# Nanobody substitutions against a bacterial nucleotide-diphospho-sugar transferase domain-containing protein

The target is a bacterial nucleotide-diphospho-sugar transferase domain-containing protein: MRVALCTSISPGCAAFASATTPSKLAYCLRHGYSLLLVNRPYEDAAYQGLSDLLRALDDYDIVWSLDADCLITGIHAIHELPGLGPHVTICCETISQSSPINCGSVVWQSTERSRRLLQEMYDAEPEWRRMPHITQSWLADRLPQLQRDSTITLLPPKAFNSTVWNHSGGGSHWEPGDLVYHPCGIVPHELRAEALRELAATLEATP

Starting nanobody, numbered sequentially along the chain: DVQLVESGGGLVQPGGSLRLSCAASESDFRFYIMAWYRQGPGEQRELVAVILLRGKADYADSVKGRFTISRDNAKNMVYLLMSNLRPEDTAVYYCNRYKSGPWGQGTQVTVSS

This is the structural model for those sequences.
């Protein structure tokens, strides 16, 4: 089975990528996965990342897309994760009123339905091309239909997209042993980058 | 069952100082971003200060330059040093993991002449 981890690096995210890339490389070396790092220094970087995913699905059976600010903190092989759907698996968002999903960590199976979904987002109207979080916003608008036909499967945040949040009993906050630390929402960005660096260093120092 | 115990509150005059303490019983404390929150009479709870694992901190604008958050990972402690206190700092102060919901105990700080 061929698995790739893909991270697209957009403007303003260099400090995040610097903090998280060593963890992604070590994880990929452990499991025999490919690491795909794509530098997109232009304003439509999120949109251009869709074409990177489409290309990756030609060469791999599973593509795990991770945002630049996602740190890998666990050792469990993503292709063996319990509850993965047949096409696209995403974690719920438990605290945002504006989005039911968090697309900072997404597992793509190489299927015709996954390719069709990505192609539809890529072909979407021009206003979507420049929106931040294009994947998340576009999918959220269509989520009920995509769940009903099993194109999207949802898992709890702690499956592969733990955050710093713990509201309303949602239980999305990161704990030791979790696979991914995703401190989305920490502002300013310098504080988020430091949080990523500190946890990475603390885990390396832990026997 | 994470347990966090806040202490150090009390009655103080305007311009005075207090040091709040937060003791955690959890062995994983060193992995957590910690924060102080407060809730004044009839107000919603607000973030006061946040501290990262190795001591980098950030503050609400209303307390910058007057409050200092710190931590001791060996003792599982978080502190809030409050200086130049004002009547509007009167509140119940809560310690918790950053972005976590409220805990029930807290410690009362009252600034009054």

All structures and binding effects described here are computed predictions, and none has been measured.

1. Lys99→Tyr is predicted to bind worse than the starting design, which remains the current lead. In CDR3, Lys99 lies against target Trp165 while its backbone hydrogen-bonds to target Asn166 and His167. With tyrosine, the model finds no reliable placement for the nanobody, perhaps because a rigid ring cannot follow the path of the flexible lysine.

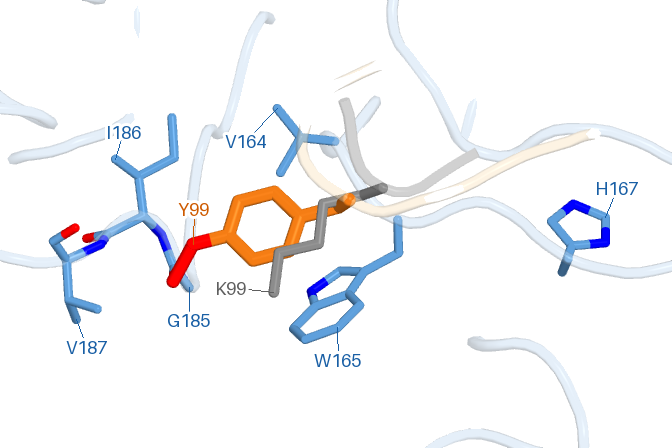
Lys99→Tyr, with the old side chain gray, the new one orange, and target residues including Trp165 and His167 blue. Only one of the repeated predictions is pictured each time, with dashes for its possible hydrogen bonds; the text counts only contacts that most of the models share.

2. Asp58→His leaves predicted binding essentially unchanged and is not kept. The CDR2 aspartate only grazes target Val187, Pro188 and Leu191, and histidine grazes Leu191 alone, so there seems little to gain or lose.

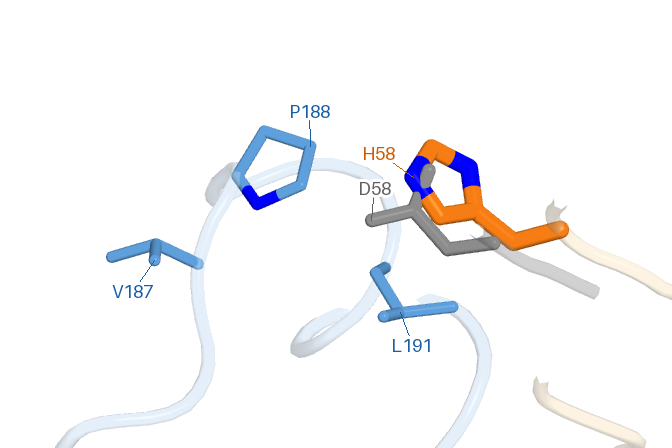
Asp58→His beside target Val187, Pro188 and Leu191.

3. Leu52→Trp brings a large predicted loss. This CDR2 leucine rests on a target helix, against Leu191, Glu194, Ala195 and Glu198. The variant cannot be docked with confidence, which suggests that the indole is a poor match for the surface leucine covers.

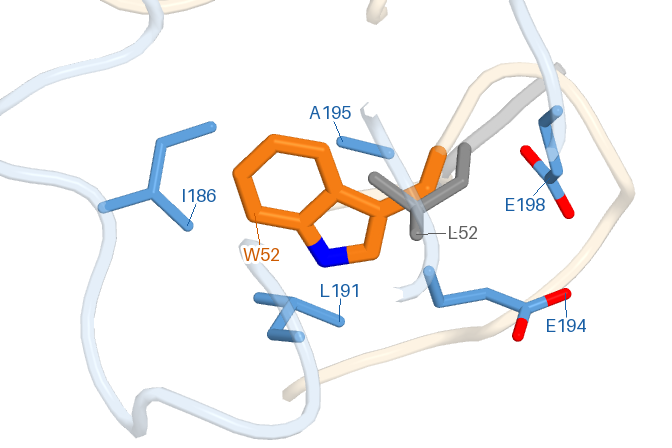
Leu52→Trp overlaid on the earlier pose, with target Leu191, Glu194, Ala195 and Glu198.

4. Gly55→Asp outperforms the starting design in silico and becomes the current lead. Glycine in this CDR2 position scarcely reaches target Glu198, whereas aspartate puts a like charge near it. Binder Arg54 loses its backbone hydrogen bond to Glu198, and binder Ser100 gains a hydrogen bond to target His173. These mixed changes do not readily explain the gain.

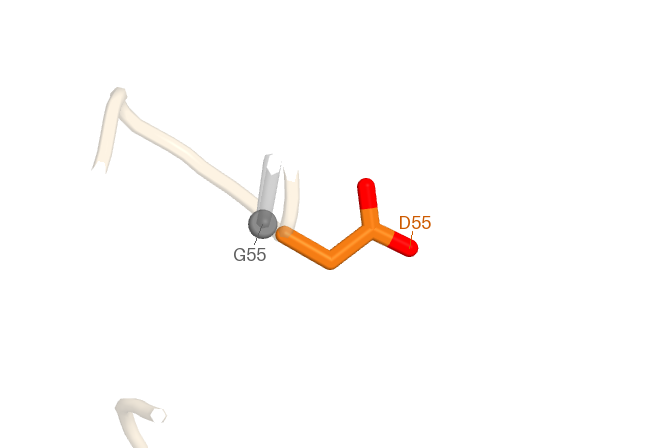
Gly55→Asp, with no target residue near enough to be drawn.

5. With Phe31→Leu, predicted binding is reduced. The CDR1 phenylalanine spans Trp174 and Pro176 in a target loop and Thr202 and Leu203 on the helix. Leucine keeps the other contacts but loses Leu203, and although binder Tyr32 now meets Trp174, the smaller side chain probably fills this largely hydrophobic patch less well.

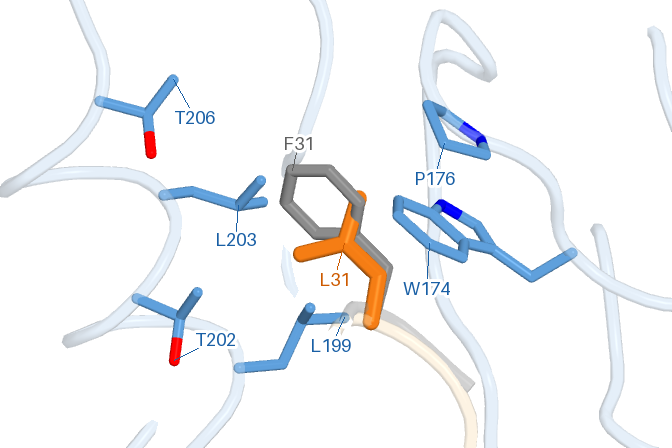
Phe31→Leu among target Trp174, Pro176, Thr202 and Leu203.

6. Tyr32→Phe + Lys99→Leu is far less likely to bind, by the model. In the current lead, Tyr32 of CDR1 leans on target Pro176, while Lys99 contacts target Trp165 and pairs backbones with Asn166. No trustworthy complex emerges for the variant, and the effects of removing the hydroxyl and replacing the lysine cannot be separated.

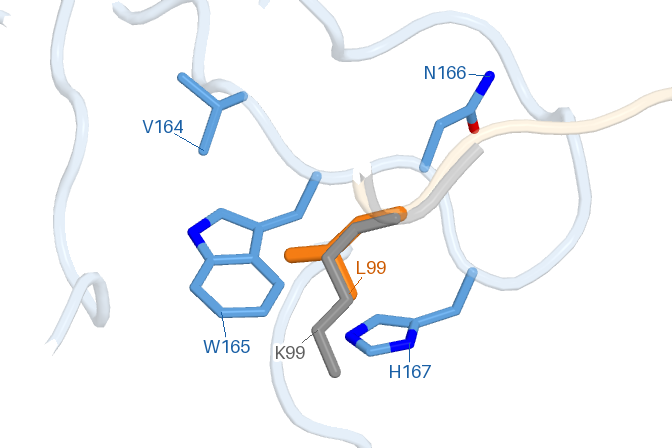
Lys99→Leu overlaid on the earlier pose, with target Val164, Trp165, Asn166 and His167.

7. Leu52→Ile is predicted to bind much worse. Leucine's fit against target Leu191, Glu194, Ala195 and Glu198 gives way to an uncertain binding mode. Isoleucine is the same size but branches next to the backbone, so together with the tryptophan result, this suggests that the site depends on shape as well as hydrophobicity.

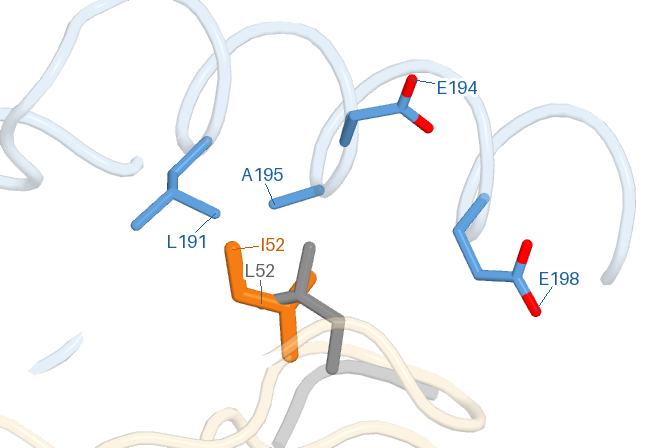
Leu52→Ile beside target Leu191, Glu194, Ala195 and Glu198.

8. Leu53→Pro + Lys99→Leu underperforms badly in silico. Leu53 in CDR2 sits against target Glu198 and Leu199 and hydrogen-bonds to Glu198 through its backbone, while Lys99 holds the target loop at Trp165 and Asn166. The variant has no convincing placement. Proline lacks an amide hydrogen to donate, but either substitution could be responsible.

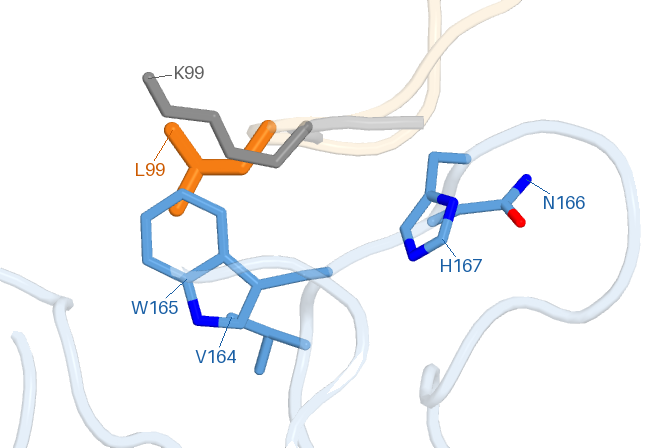
Lys99→Leu beside target Val164, Trp165, Asn166 and His167.

9. Asp28→Asn + Gly101→Glu gives a predicted gain, and both substitutions join Asp55 in the current lead. Residue 28 in CDR1 contacts target Pro176 before and after. In CDR3, Gly101 only brushes target Asn166, whereas Glu101 hydrogen-bonds to it through the backbone, lies against target His167 and bonds to the backbone of Ser168. These contacts offer a plausible explanation, though neither substitution is tested alone.

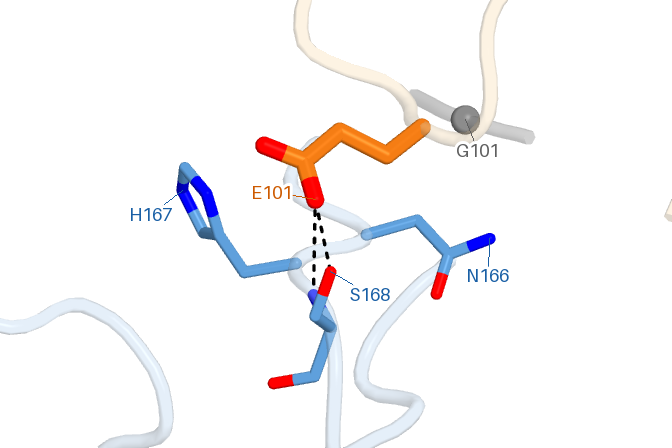
Gly101→Glu alongside target Asn166, His167 and Ser168.

10. For Lys56→His + Ser100→Arg, predicted binding is reduced. Histidine in CDR2 preserves the lysine's contact with target Glu194, but probably not its complementary positive charge. In CDR3, arginine rests against target His173 in place of the serine's hydrogen bond, and binder Glu101 loses its bond to target Ser168. Any of these polar losses could contribute.

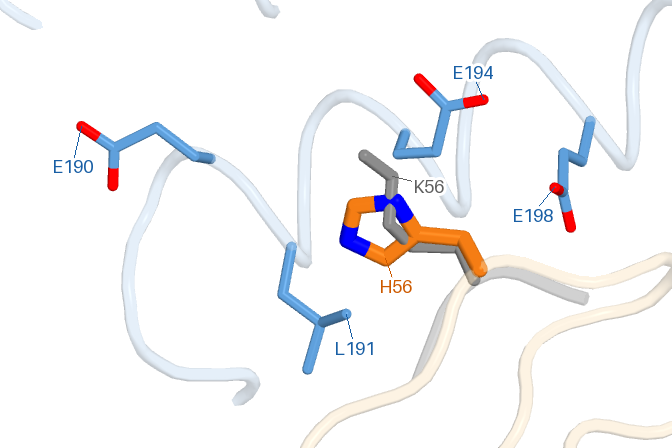
Lys56→His near target Glu190, Leu191, Glu194 and Glu198.

11. Leu53→Tyr + Glu101→Tyr produces a large predicted loss. Bulky rings replace both the leucine at target Glu198 and Leu199 and the glutamate along target Asn166 to Ser168. The model no longer settles on a complex, and with separate parts of the interface altered together, the cause remains unassigned.

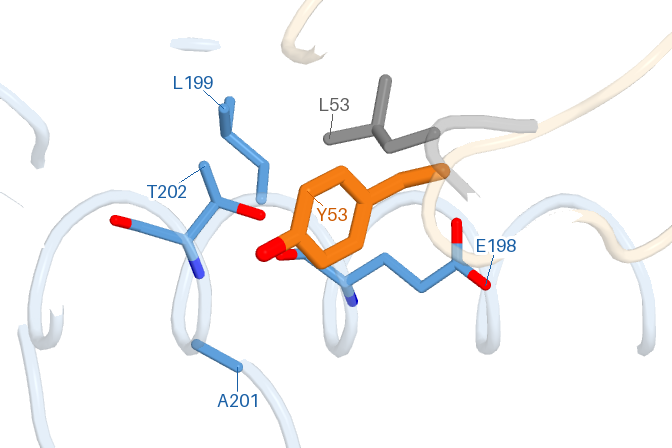
Leu53→Tyr overlaid on the earlier pose, with target Glu198, Leu199, Ala201 and Thr202.

12. Lys56→Tyr is less likely to bind, by the model. Tyrosine keeps the contact with target Glu194 and adds Leu191. Elsewhere, binder Lys99 gains a hydrogen bond to the backbone of target Gly185, while binder Ser100 loses its bond to target His173. As with histidine, giving up a positive charge beside an acidic helix may be the cost.

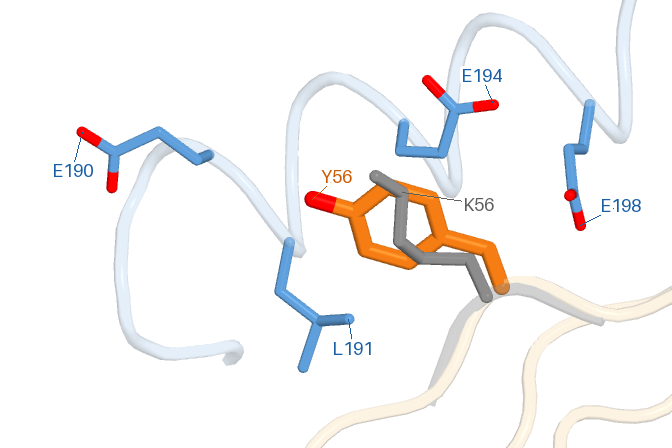
Lys56→Tyr near target Glu190, Leu191, Glu194 and Glu198.

13. Val50→Phe is predicted to bind better and is carried into the current lead. Valine in CDR2 hardly reaches target Leu191, but phenylalanine packs against it, probably burying more hydrophobic surface. Binder Tyr98 also trades its contact with target Ile186 for Val164.

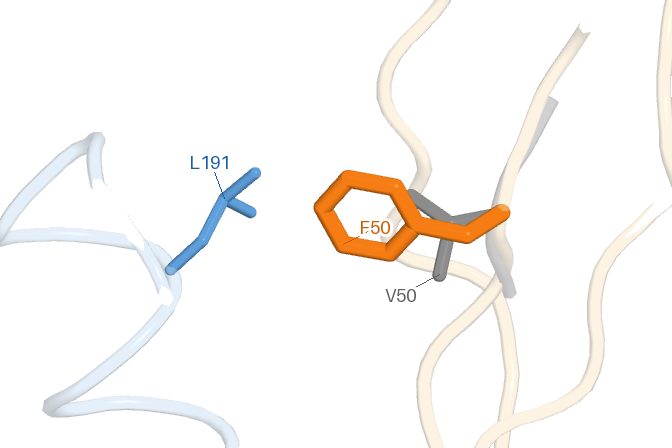
Val50→Phe next to target Leu191.

14. Phe31→Leu + Leu53→Pro greatly underperforms the current lead in silico. Leu31 lacks the ring's contacts with target Leu199 and Leu203. Pro53 only skims target Glu198, losing the backbone hydrogen bond and the contact with Leu199. Binder Arg30 and Tyr32 also lose their packing against target Thr202 and Glu175, respectively, and new hydrogen bonds from binder Arg54 and Lys99 apparently do not compensate.

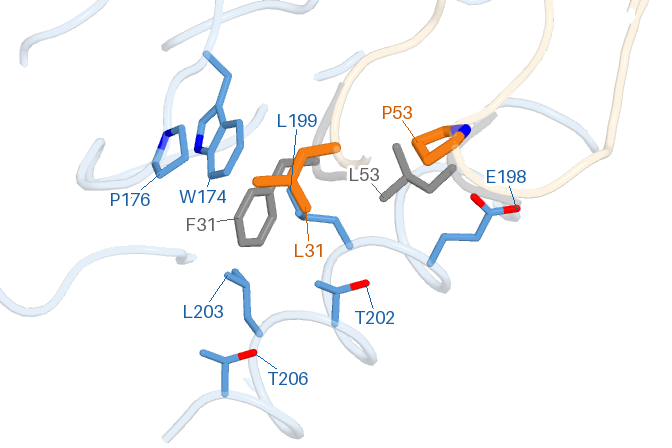
Phe31→Leu + Leu53→Pro with target Trp174, Pro176, Glu198, Leu199, Thr202 and Leu203.

15. Tyr32→Ser + Leu53→Pro is a predicted loss. In the current lead, Tyr32 both contacts and hydrogen-bonds to target Glu175, whereas serine merely grazes target His173. Proline again gives up the hold on target Glu198 and Leu199. Binder Ile33 and Asp58 gain packing contacts, but binder Arg97 loses its hydrogen bond to the backbone of target Trp174.

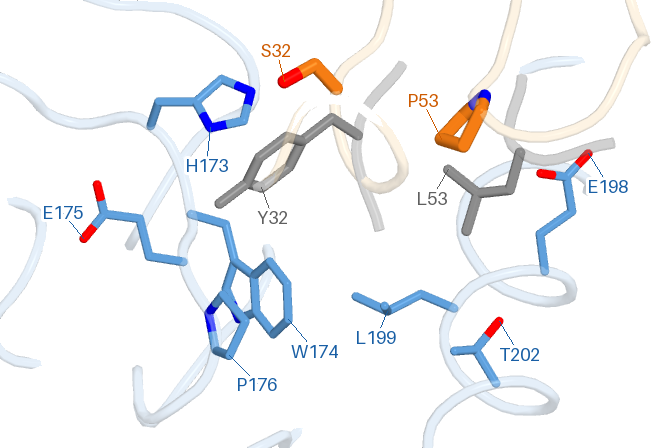
Tyr32→Ser + Leu53→Pro with target His173, Glu175, Glu198 and Leu199.

16. With Met34→Arg + Leu53→Pro, predicted binding is sharply reduced. Neither methionine nor arginine at this CDR1 position makes lasting contact with the target, so any effect there is probably indirect, perhaps through the nanobody's fold. Pro53 only brushes target Glu198 and Thr202, and its neighbor Leu52 loses contact with target Leu191.

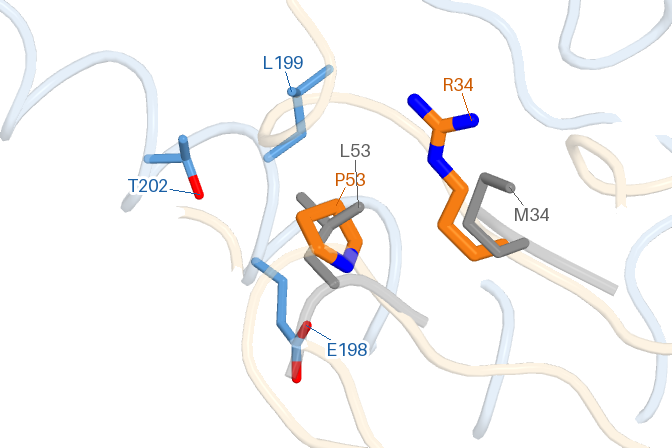
Met34→Arg + Leu53→Pro with target Glu198, Leu199 and Thr202.

17. Tyr32→Ser alone leaves predicted binding about the same, and the current lead stands. The tyrosine's contacts with target Glu175 disappear, and binder Phe31 loses target Thr202 and Leu203. New contacts may offset this: binder Ile33, Tyr98 and Lys99 engage target Val164, Ile186 and Gly185, respectively. This points to proline as the liability in variant 15.

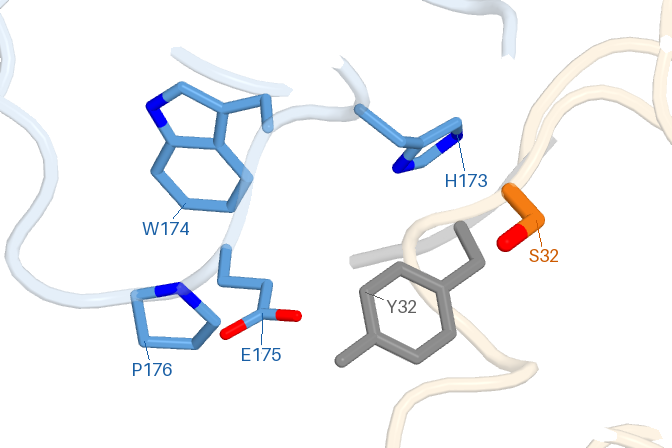
Tyr32→Ser beside target His173, Trp174, Glu175 and Pro176.

18. Leu53→Pro alone is predicted to bind far worse. The packing against target Glu198 and Leu199 and the backbone hydrogen bond to Glu198 are replaced by glancing contacts, although binder Arg54 picks up a backbone bond to that glutamate. Proline is thus sufficient for a large loss, probably because it removes both the amide hydrogen and the leucine side chain. The contacts do not clearly explain why variant 15 suffers less.

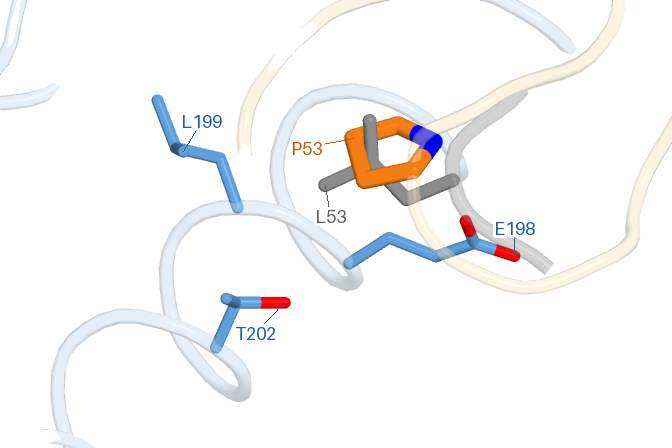
Leu53→Pro beside target Glu198, Leu199 and Thr202.

The best design is variant 13, which carries Asp28→Asn + Val50→Phe + Gly55→Asp + Gly101→Glu. It is predicted to bind far better than the starting nanobody, and its interface is modelled with confidence.

Final sequence: DVQLVESGGGLVQPGGSLRLSCAASESNFRFYIMAWYRQGPGEQRELVAFILLRDKADYADSVKGRFTISRDNAKNMVYLLMSNLRPEDTAVYYCNRYKSEPWGQGTQVTVSS

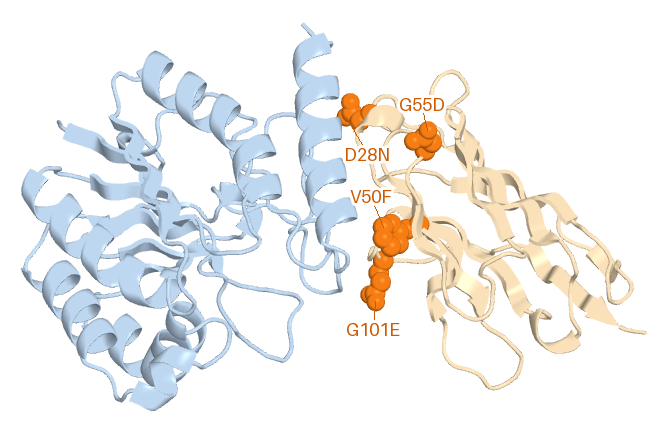
The whole final complex, with the target pale blue, the binder pale orange and the side chains that differ from the start as orange spheres.

Along the target helix, the predictions favor closely fitted hydrophobic side chains in CDR2: Phe50 on target Leu191, Leu52 across target Leu191, Glu194 and Ala195, and Leu53 on target Leu199 with its backbone free to bond to Glu198. Lysine is preferred at binder position 56, beside target Glu194. Aspartate is favored over glycine at binder position 55 despite the nearby like charge, for reasons the contacts leave open.

In CDR1, the predictions favor an aromatic Phe31 bridging the target's Trp174 and Pro176 to the helix. CDR3 supplies much of the polar contact. Its Arg97, never varied, engages target His173, Trp174 and Glu175, while its Lys99 lies on target Trp165 and pairs backbones with Asn166. Binder Glu101 is favored together with Asn28, although in the final complex it retains only the backbone pairing with target Asn166.

Serine at binder position 32 and histidine at 58 are tolerated without predicted benefit. The predictions argue most strongly against proline at 53 and tryptophan or isoleucine at 52, and they also disfavor leucine at 31 and tyrosine at 56 or 99.